Designing a minibinder against MutT from Actinocatenispora sera

An arginine on a loop, directly after a phenylalanine, is the landmark of this site on the DNA mismatch repair protein MutT from Actinocatenispora sera. The starting binder, a helical protein of 74 residues, meets that arginine with its second and fourth helices.

Target sequence: MRRIAAVAGILVRDDRLLLVRQQFRVRGFWSLPGGTVEDGESLLAALSRELVEETGLRPGPVVRLAHVTELCTPSFLSTAHVFVVAGWSAVDGFAGDPAGEVVASEFVPLSTARERIATLPFPAMREPLLGYLSGDTDRFYSYVADGSLTEARRTVPG

Starting binder sequence: SKEELRKILQKALELIEKDKKAAKKLFSKAIDEADKESAKELIEMLEEALKKASKRSFKKLMYVKDELRQKVKQ

In silico complex, binder last:
């Protein structure tokens, strides 16, 4: 069973949340910037690398944990650490996501962000972020997907 | 045919880190042409591939598998 670590960033300025547009085949959706942690990489190094790659923004030193989301499938177990990033700077010469999967990034009003996130087809990404945006204090979410990721279900102990 | 779809998926897996555009086209062809039964076989191939996939390829393969699972559902 493979274990996969992932990170994502919540960047808010002037009541606007940074979202990225991801495009895979015919499916596109807006989500937080982030991605998979690579071998030998710390969570914060991965956060910095993914933000720079996807958005051209380098996070500053003030970072705190918003929540952790676990996704359990027959093929893998993933853990995503979602961080609140308090400040950042733009990098020189940003030329877009080298992986080609992120096609846009945008700071949007929080009302627009909630609408975009509400249409995310993956409950394990959608529900924790909507909770955060609504002031939910939960810090840990666990999901099971034994079929499609669009049908992942939140679980609790017992 | 099922054999032809398996070959298409295998080629896409070989190209995923070498030629992203070609791999994307082959994944799309396999997904579009699969029926319920062939999708089940392609999912098994993807589960094996996911065990060995690079971190960079993992998310793409996960999404391909998820689309094929939609075909199996209905």

All structures and outcomes here are computed by a prediction model, and none is measured in an assay. Each mutant is made from, and compared with, the best design so far, called the parent sequence. Edits are always in the binder.

1. Lys20 to Arg, Ile31 to Leu, Leu50 to Phe and Arg56 to Met together rank about level with the parent sequence. Phe50 keeps the backbone hydrogen bond to target Arg2 and adds packing against target Ser75 and Phe76. Leu31 reaches target Phe24 as well as Arg25, and Arg20 rests on target Ala99. The extra contacts bring no net gain, and the edits are dropped.

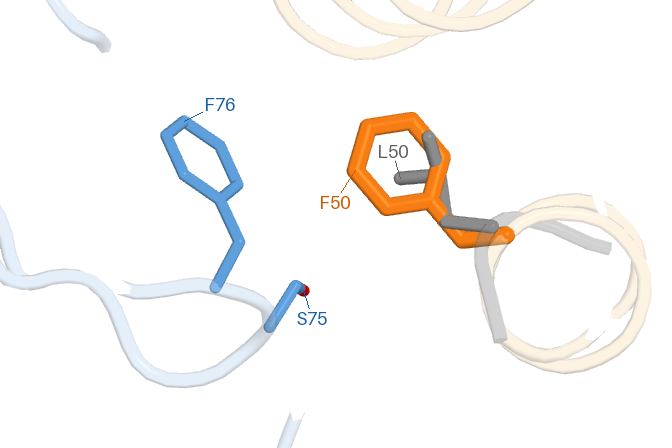
Leu50 to Phe beside target Ser75 and Phe76, with the old side chain gray, the new one orange and target residues blue. Dashes in these pictures mark polar contacts in a single prediction; only those that persist from model to model count as bonds in the text.

2. Ser28 to Glu, Ala53 to Phe, Lys55 to Ser and Lys59 to Thr are expected to hurt, and the model can no longer place the binder reliably. In the parent sequence, Lys55 forms a salt bridge with target Asp39 and Lys59 hydrogen-bonds to target Gln22. Shortening both may loosen helix 4, though the other edits could be responsible.

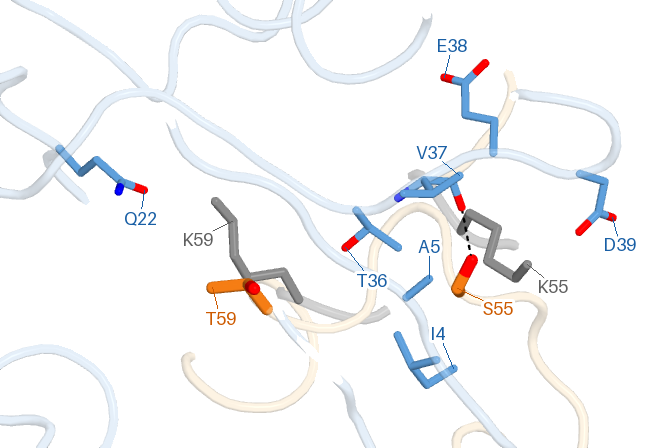
Lys55 to Ser and Lys59 to Thr, with target Ile4, Gln22, Thr36, Glu38 and Asp39.

3. With Ile31 to Leu, Leu50 to Lys, Lys52 to Phe and Lys60 to Gly, the mutant ranks worse and its docking is uncertain. Leu31 was tolerated in mutant 1, so suspicion falls elsewhere. Lys50 puts a positive charge near target Arg2, and Gly60 may destabilize helix 4.

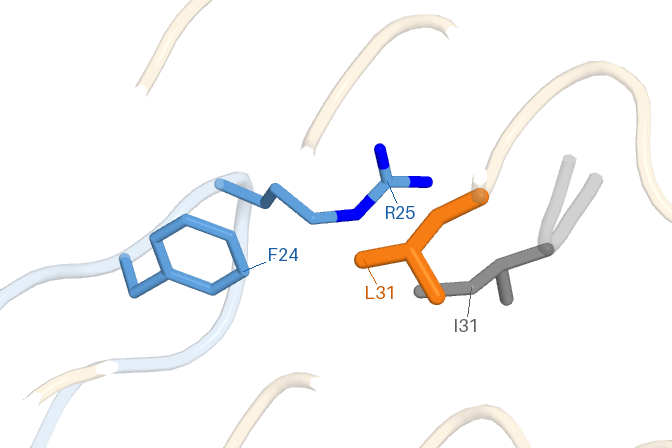
Ile31 to Leu, with target Phe24 and Arg25.

4. Leu50 to Ile, Lys51 to Gln, Ala53 to Lys and Asp66 to Ser leave predicted binding essentially unchanged. Ser66 gives up the aspartate's salt bridge to target Arg27 and hydrogen bonds to target Ser148 and Leu149. New bonds may compensate, including Gln51 to the backbone of target Ser75 and binder Lys59 to target Glu54. Positions 50 and 53 still bond to target Arg2, as backbone contacts can survive a change of side chain. The parent sequence stays.

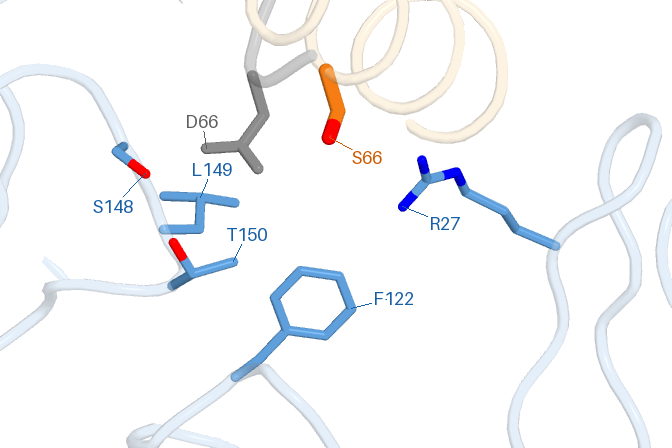
Asp66 to Ser, with target Arg27, Ser148 and Leu149.

5. Lys65 to Glu, alone, is predicted to bind far more tightly and gives the new parent sequence. The lysine hydrogen-bonded to target Ser75, whereas the glutamate has no lasting contact. Binder Glu47 now bonds to Ser75, and binder Tyr63 reaches target Phe29. Both contacts also appeared in mutant 1 without benefit, so they explain little. Better charge balance on a lysine-rich helix is one possible reason.

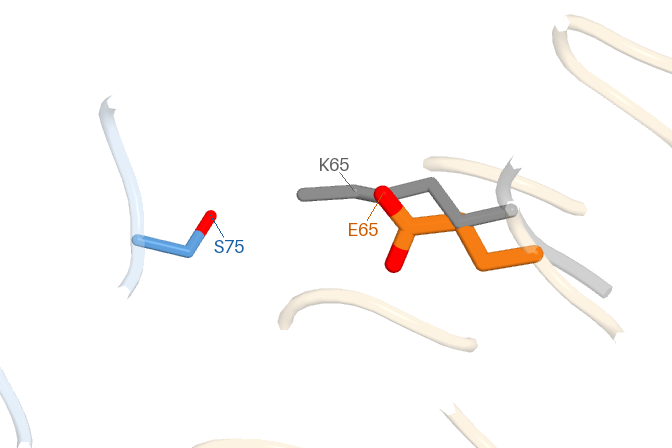
Lys65 to Glu, with target Ser75.

6. Met62 to Trp makes the binder much less likely to bind, by the model. Tryptophan keeps the methionine's contacts with target Phe76 and Leu149 and adds Leu71. However, binder Phe58 loses its packing on target Arg2, and binder Asp66 its packing on Leu149. The rigid ring is probably too bulky for a space that flexible methionine fits.

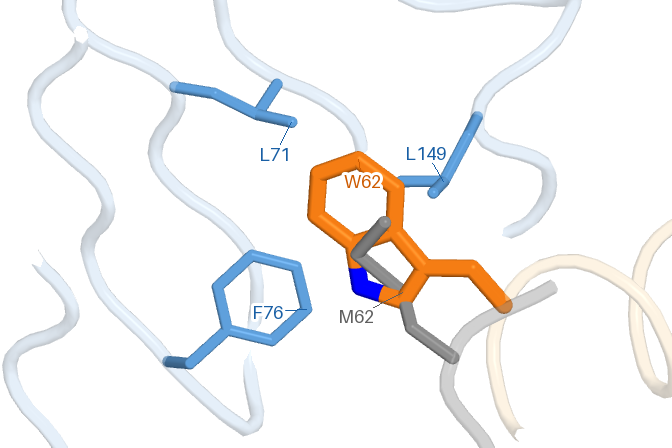
Met62 to Trp, with target Leu71, Phe76 and Leu149.

7. Tyr63 to Asn ranks far worse. Tyrosine lies against target Phe24, Phe29 and Phe122, while asparagine reaches only Phe24. The salt bridge from binder Lys60 to target Glu101 also disappears. A small polar amide seems a poor partner for this aromatic patch.

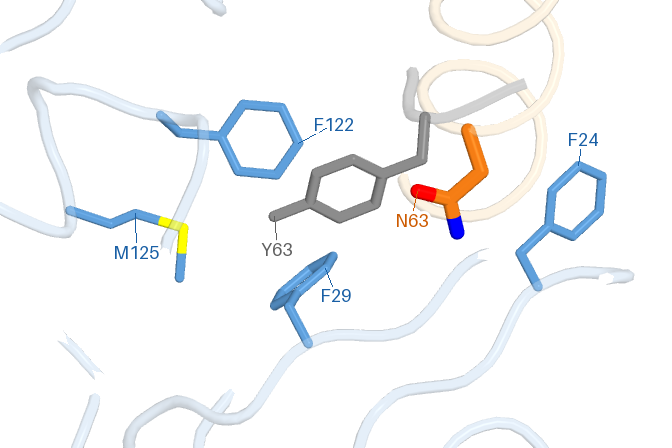
Tyr63 to Asn, with target Phe24, Phe29 and Phe122.

8. Glu47 to Gly, Lys52 to Gly, Lys55 to Glu and Glu67 to Arg are expected to hurt badly, and no dependable complex emerges. The charge reversals plausibly turn salt bridges into repulsion, with Glu55 facing target Asp39 and Arg67 facing target Arg25. The glycines may also weaken helix 3.

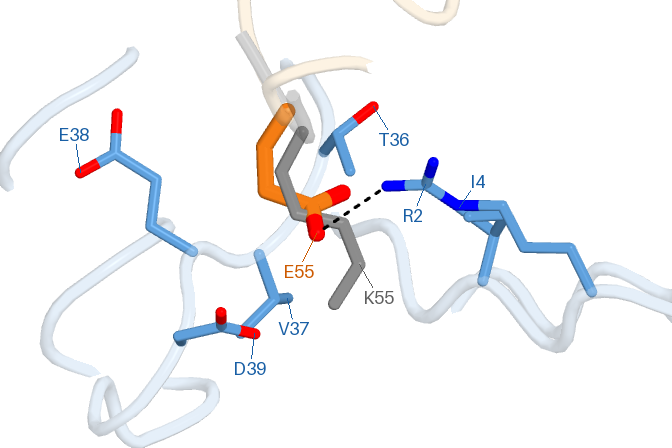
Lys55 to Glu, with target Arg2, Ile4, Glu38 and Asp39.

9. Leu50 to Met, Lys55 to Pro, Lys60 to Met and Asp66 to Glu are expected to help, and all pass into the parent sequence. Pro55 loses the salt bridge to target Asp39, but removes a positive charge near target Arg2 and gains a backbone hydrogen bond to target Thr36. Proline is often tolerated at the start of a helix, where this one sits. The longer Glu66 keeps the bonds to target Ser148 and Leu149 while reaching target Phe122. Met50 adds packing on target Phe76, and Met60 gives up the salt bridge to target Glu101. No single edit can take the credit.

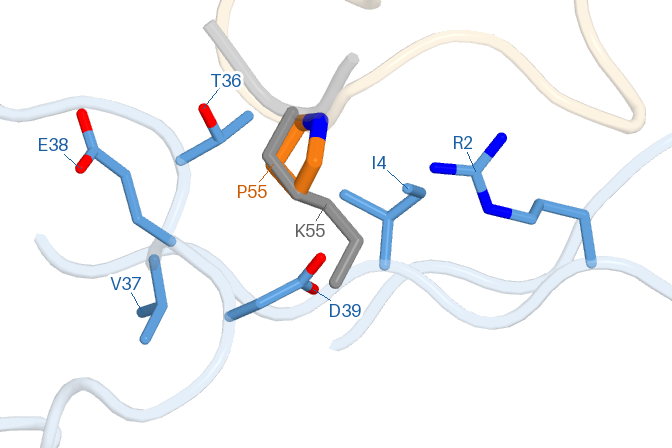
Lys55 to Pro, with target Arg2, Thr36, Glu38 and Asp39.

10. Ser28 to Gly makes no appreciable difference to the ranking and is not kept. The serine's side-chain hydrogen bond and packing with target Arg25 vanish, but the backbone bond remains. The hydroxyl appears dispensable, perhaps because binder Asp32 and Glu67 also hold this arginine.

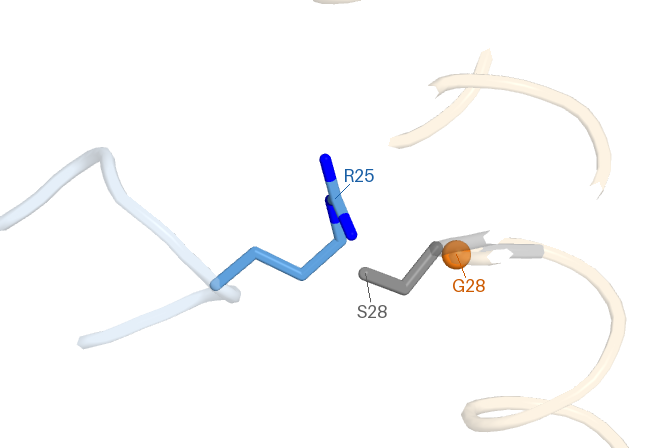
Ser28 to Gly, with target Arg25.

11. Val64 to Ala is about as likely to bind as the parent sequence, by the model, and is set aside. Alanine still touches target Phe24, and binder Met60 now packs on that ring too. A small nonpolar side chain seems sufficient here.

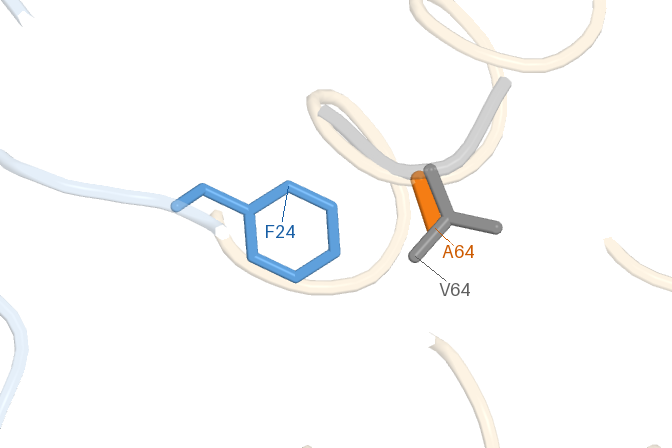
Val64 to Ala, with target Phe24.

12. The mutant carrying Glu47 to Lys, Met50 to Ala, Phe58 to His and Glu66 to Asp is predicted to bind more weakly. Ala50 no longer reaches target Phe76, and His58 keeps target Ile4 and Phe76 but loses Arg2. Asp66 exchanges packing on target Phe122 for a salt bridge to target Arg27. Reduced nonpolar packing is a plausible cause.

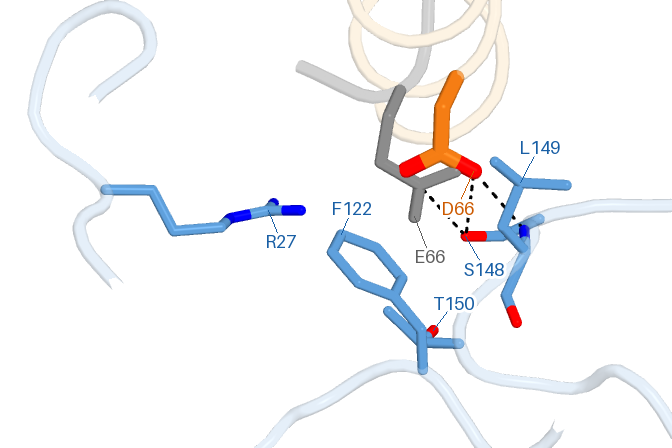
Glu66 to Asp, with target Arg27, Phe122, Ser148 and Leu149.

13. Asp32 to Met, Pro55 to Lys, Phe58 to Gly and Glu66 to Asp rank much worse, leaving the binder without a convincing position. Lys55 and Asp66 both occurred in earlier parent sequences, which points toward the other edits. Met32 cannot form a salt bridge with target Arg25, and Gly58 removes the ring that covered target Ile4 and Phe76.

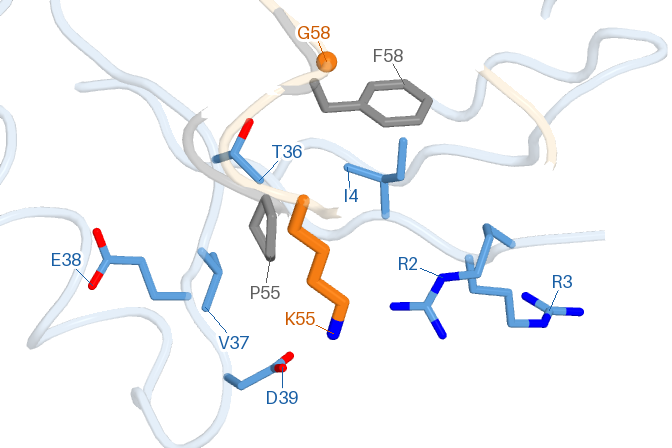
Pro55 to Lys and Phe58 to Gly, with target Arg2, Ile4, Thr36 and Asp39.

14. Pro55 to Lys, Phe58 to Val, Glu66 to His and Glu67 to Ala are predicted to weaken binding greatly. Lys55 regains the salt bridge to target Asp39 but loses the backbone bond to target Thr36, and Val58 falls short of target Arg2. His66 packs near target Phe122 without bonding to Ser148 or Leu149, and Ala67 lets go of target Arg25. Losses along the length of helix 4 probably add up.

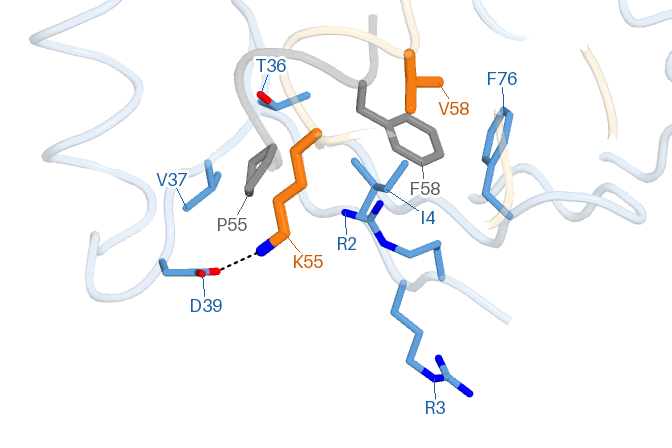
Pro55 to Lys and Phe58 to Val, with target Arg2, Ile4, Thr36, Asp39 and Phe76.

15. Leu42 to Ala, Lys52 to Arg, Tyr63 to Val and Arg69 to Gln make a mutant that is more likely to bind, by the model, and it becomes the parent sequence. Val63 keeps target Phe24 but loses target Phe29 and Gln22. Asparagine also touched only Phe24 and fared poorly, so nonpolar character may matter more than reach, although the surrounding sequence now differs. Gln69 packs on target Gly147 and Ser148 as arginine did, while positions 42 and 52 have little or no target contact. New hydrogen bonds from binder Lys24 to the backbone of target Gly100 and from binder Gln70 to target Ser148 may contribute.

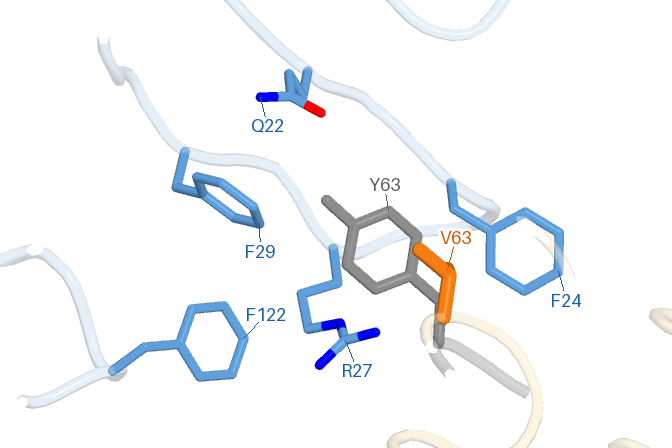
Tyr63 to Val, with target Gln22, Phe24 and Phe29.

16. Lys24 to Arg, Arg52 to Thr, Lys59 to Tyr and Glu66 to Met rank far below the parent sequence. Arg24 adds a bond to the backbone of target Gln23 but stops packing on target Phe24. Tyr59 loses the hydrogen bond to target Gln22 and salt bridge to target Glu101, and Met66 retains only target Phe122. The lost polar contacts at 59 and 66 are the likeliest explanation.

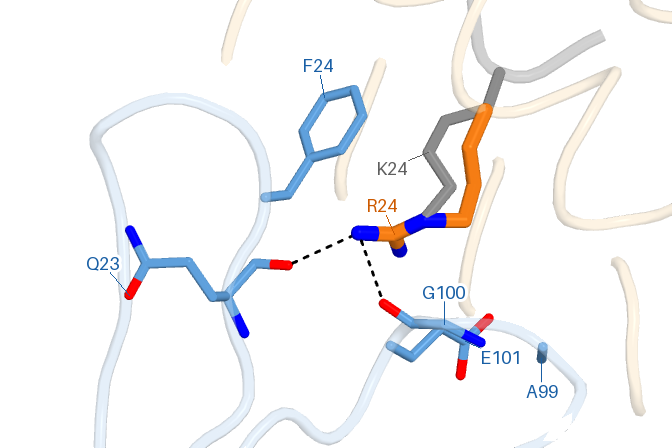
Lys24 to Arg, with target Gln23, Phe24, Gly100 and Glu101.

The best design is mutant 15, which also carries the edits of mutants 5 and 9. It ranks far better than the start, with a confidently predicted interface.

Final binder sequence: SKEELRKILQKALELIEKDKKAAKKLFSKAIDEADKESAKEAIEMLEEAMKRASPRSFKMLMVVEEELQQKVKQ

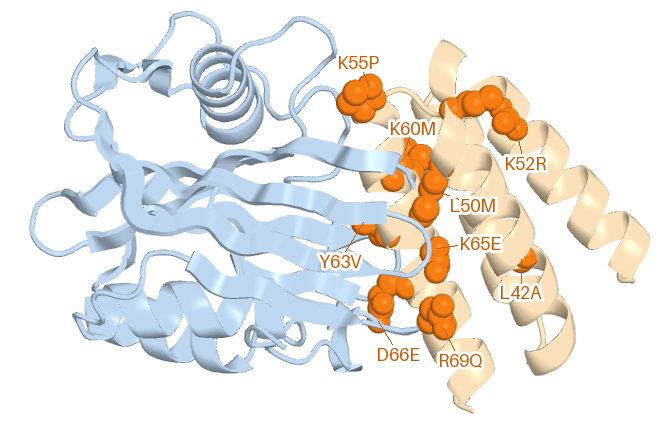
The final complex, with the target pale blue, the binder pale orange and side chains that differ from the start as orange spheres.

The predictions favor a binder whose fourth helix lays nonpolar side chains over the target's aromatic residues: Phe58 on target Ile4 and Phe76, Met62 on Phe76, and valine or tyrosine at 63 against target Phe24, with valine or alanine at 64. Single edits give the firmest evidence, favoring glutamate over lysine at 65 and warning against tryptophan at 62 and asparagine at 63.

Less certainly, since these positions changed in groups, the predictions favor acidic Asp32 and Glu67 around target Arg25, Lys59 toward target Gln22 and Glu101, Glu66 bonding to target Ser148 and Leu149, and Pro55 beside target Thr36. They argue against shrinking Phe58, placing like charges opposite target Arg25 or Asp39, and giving up polar anchors for extra packing.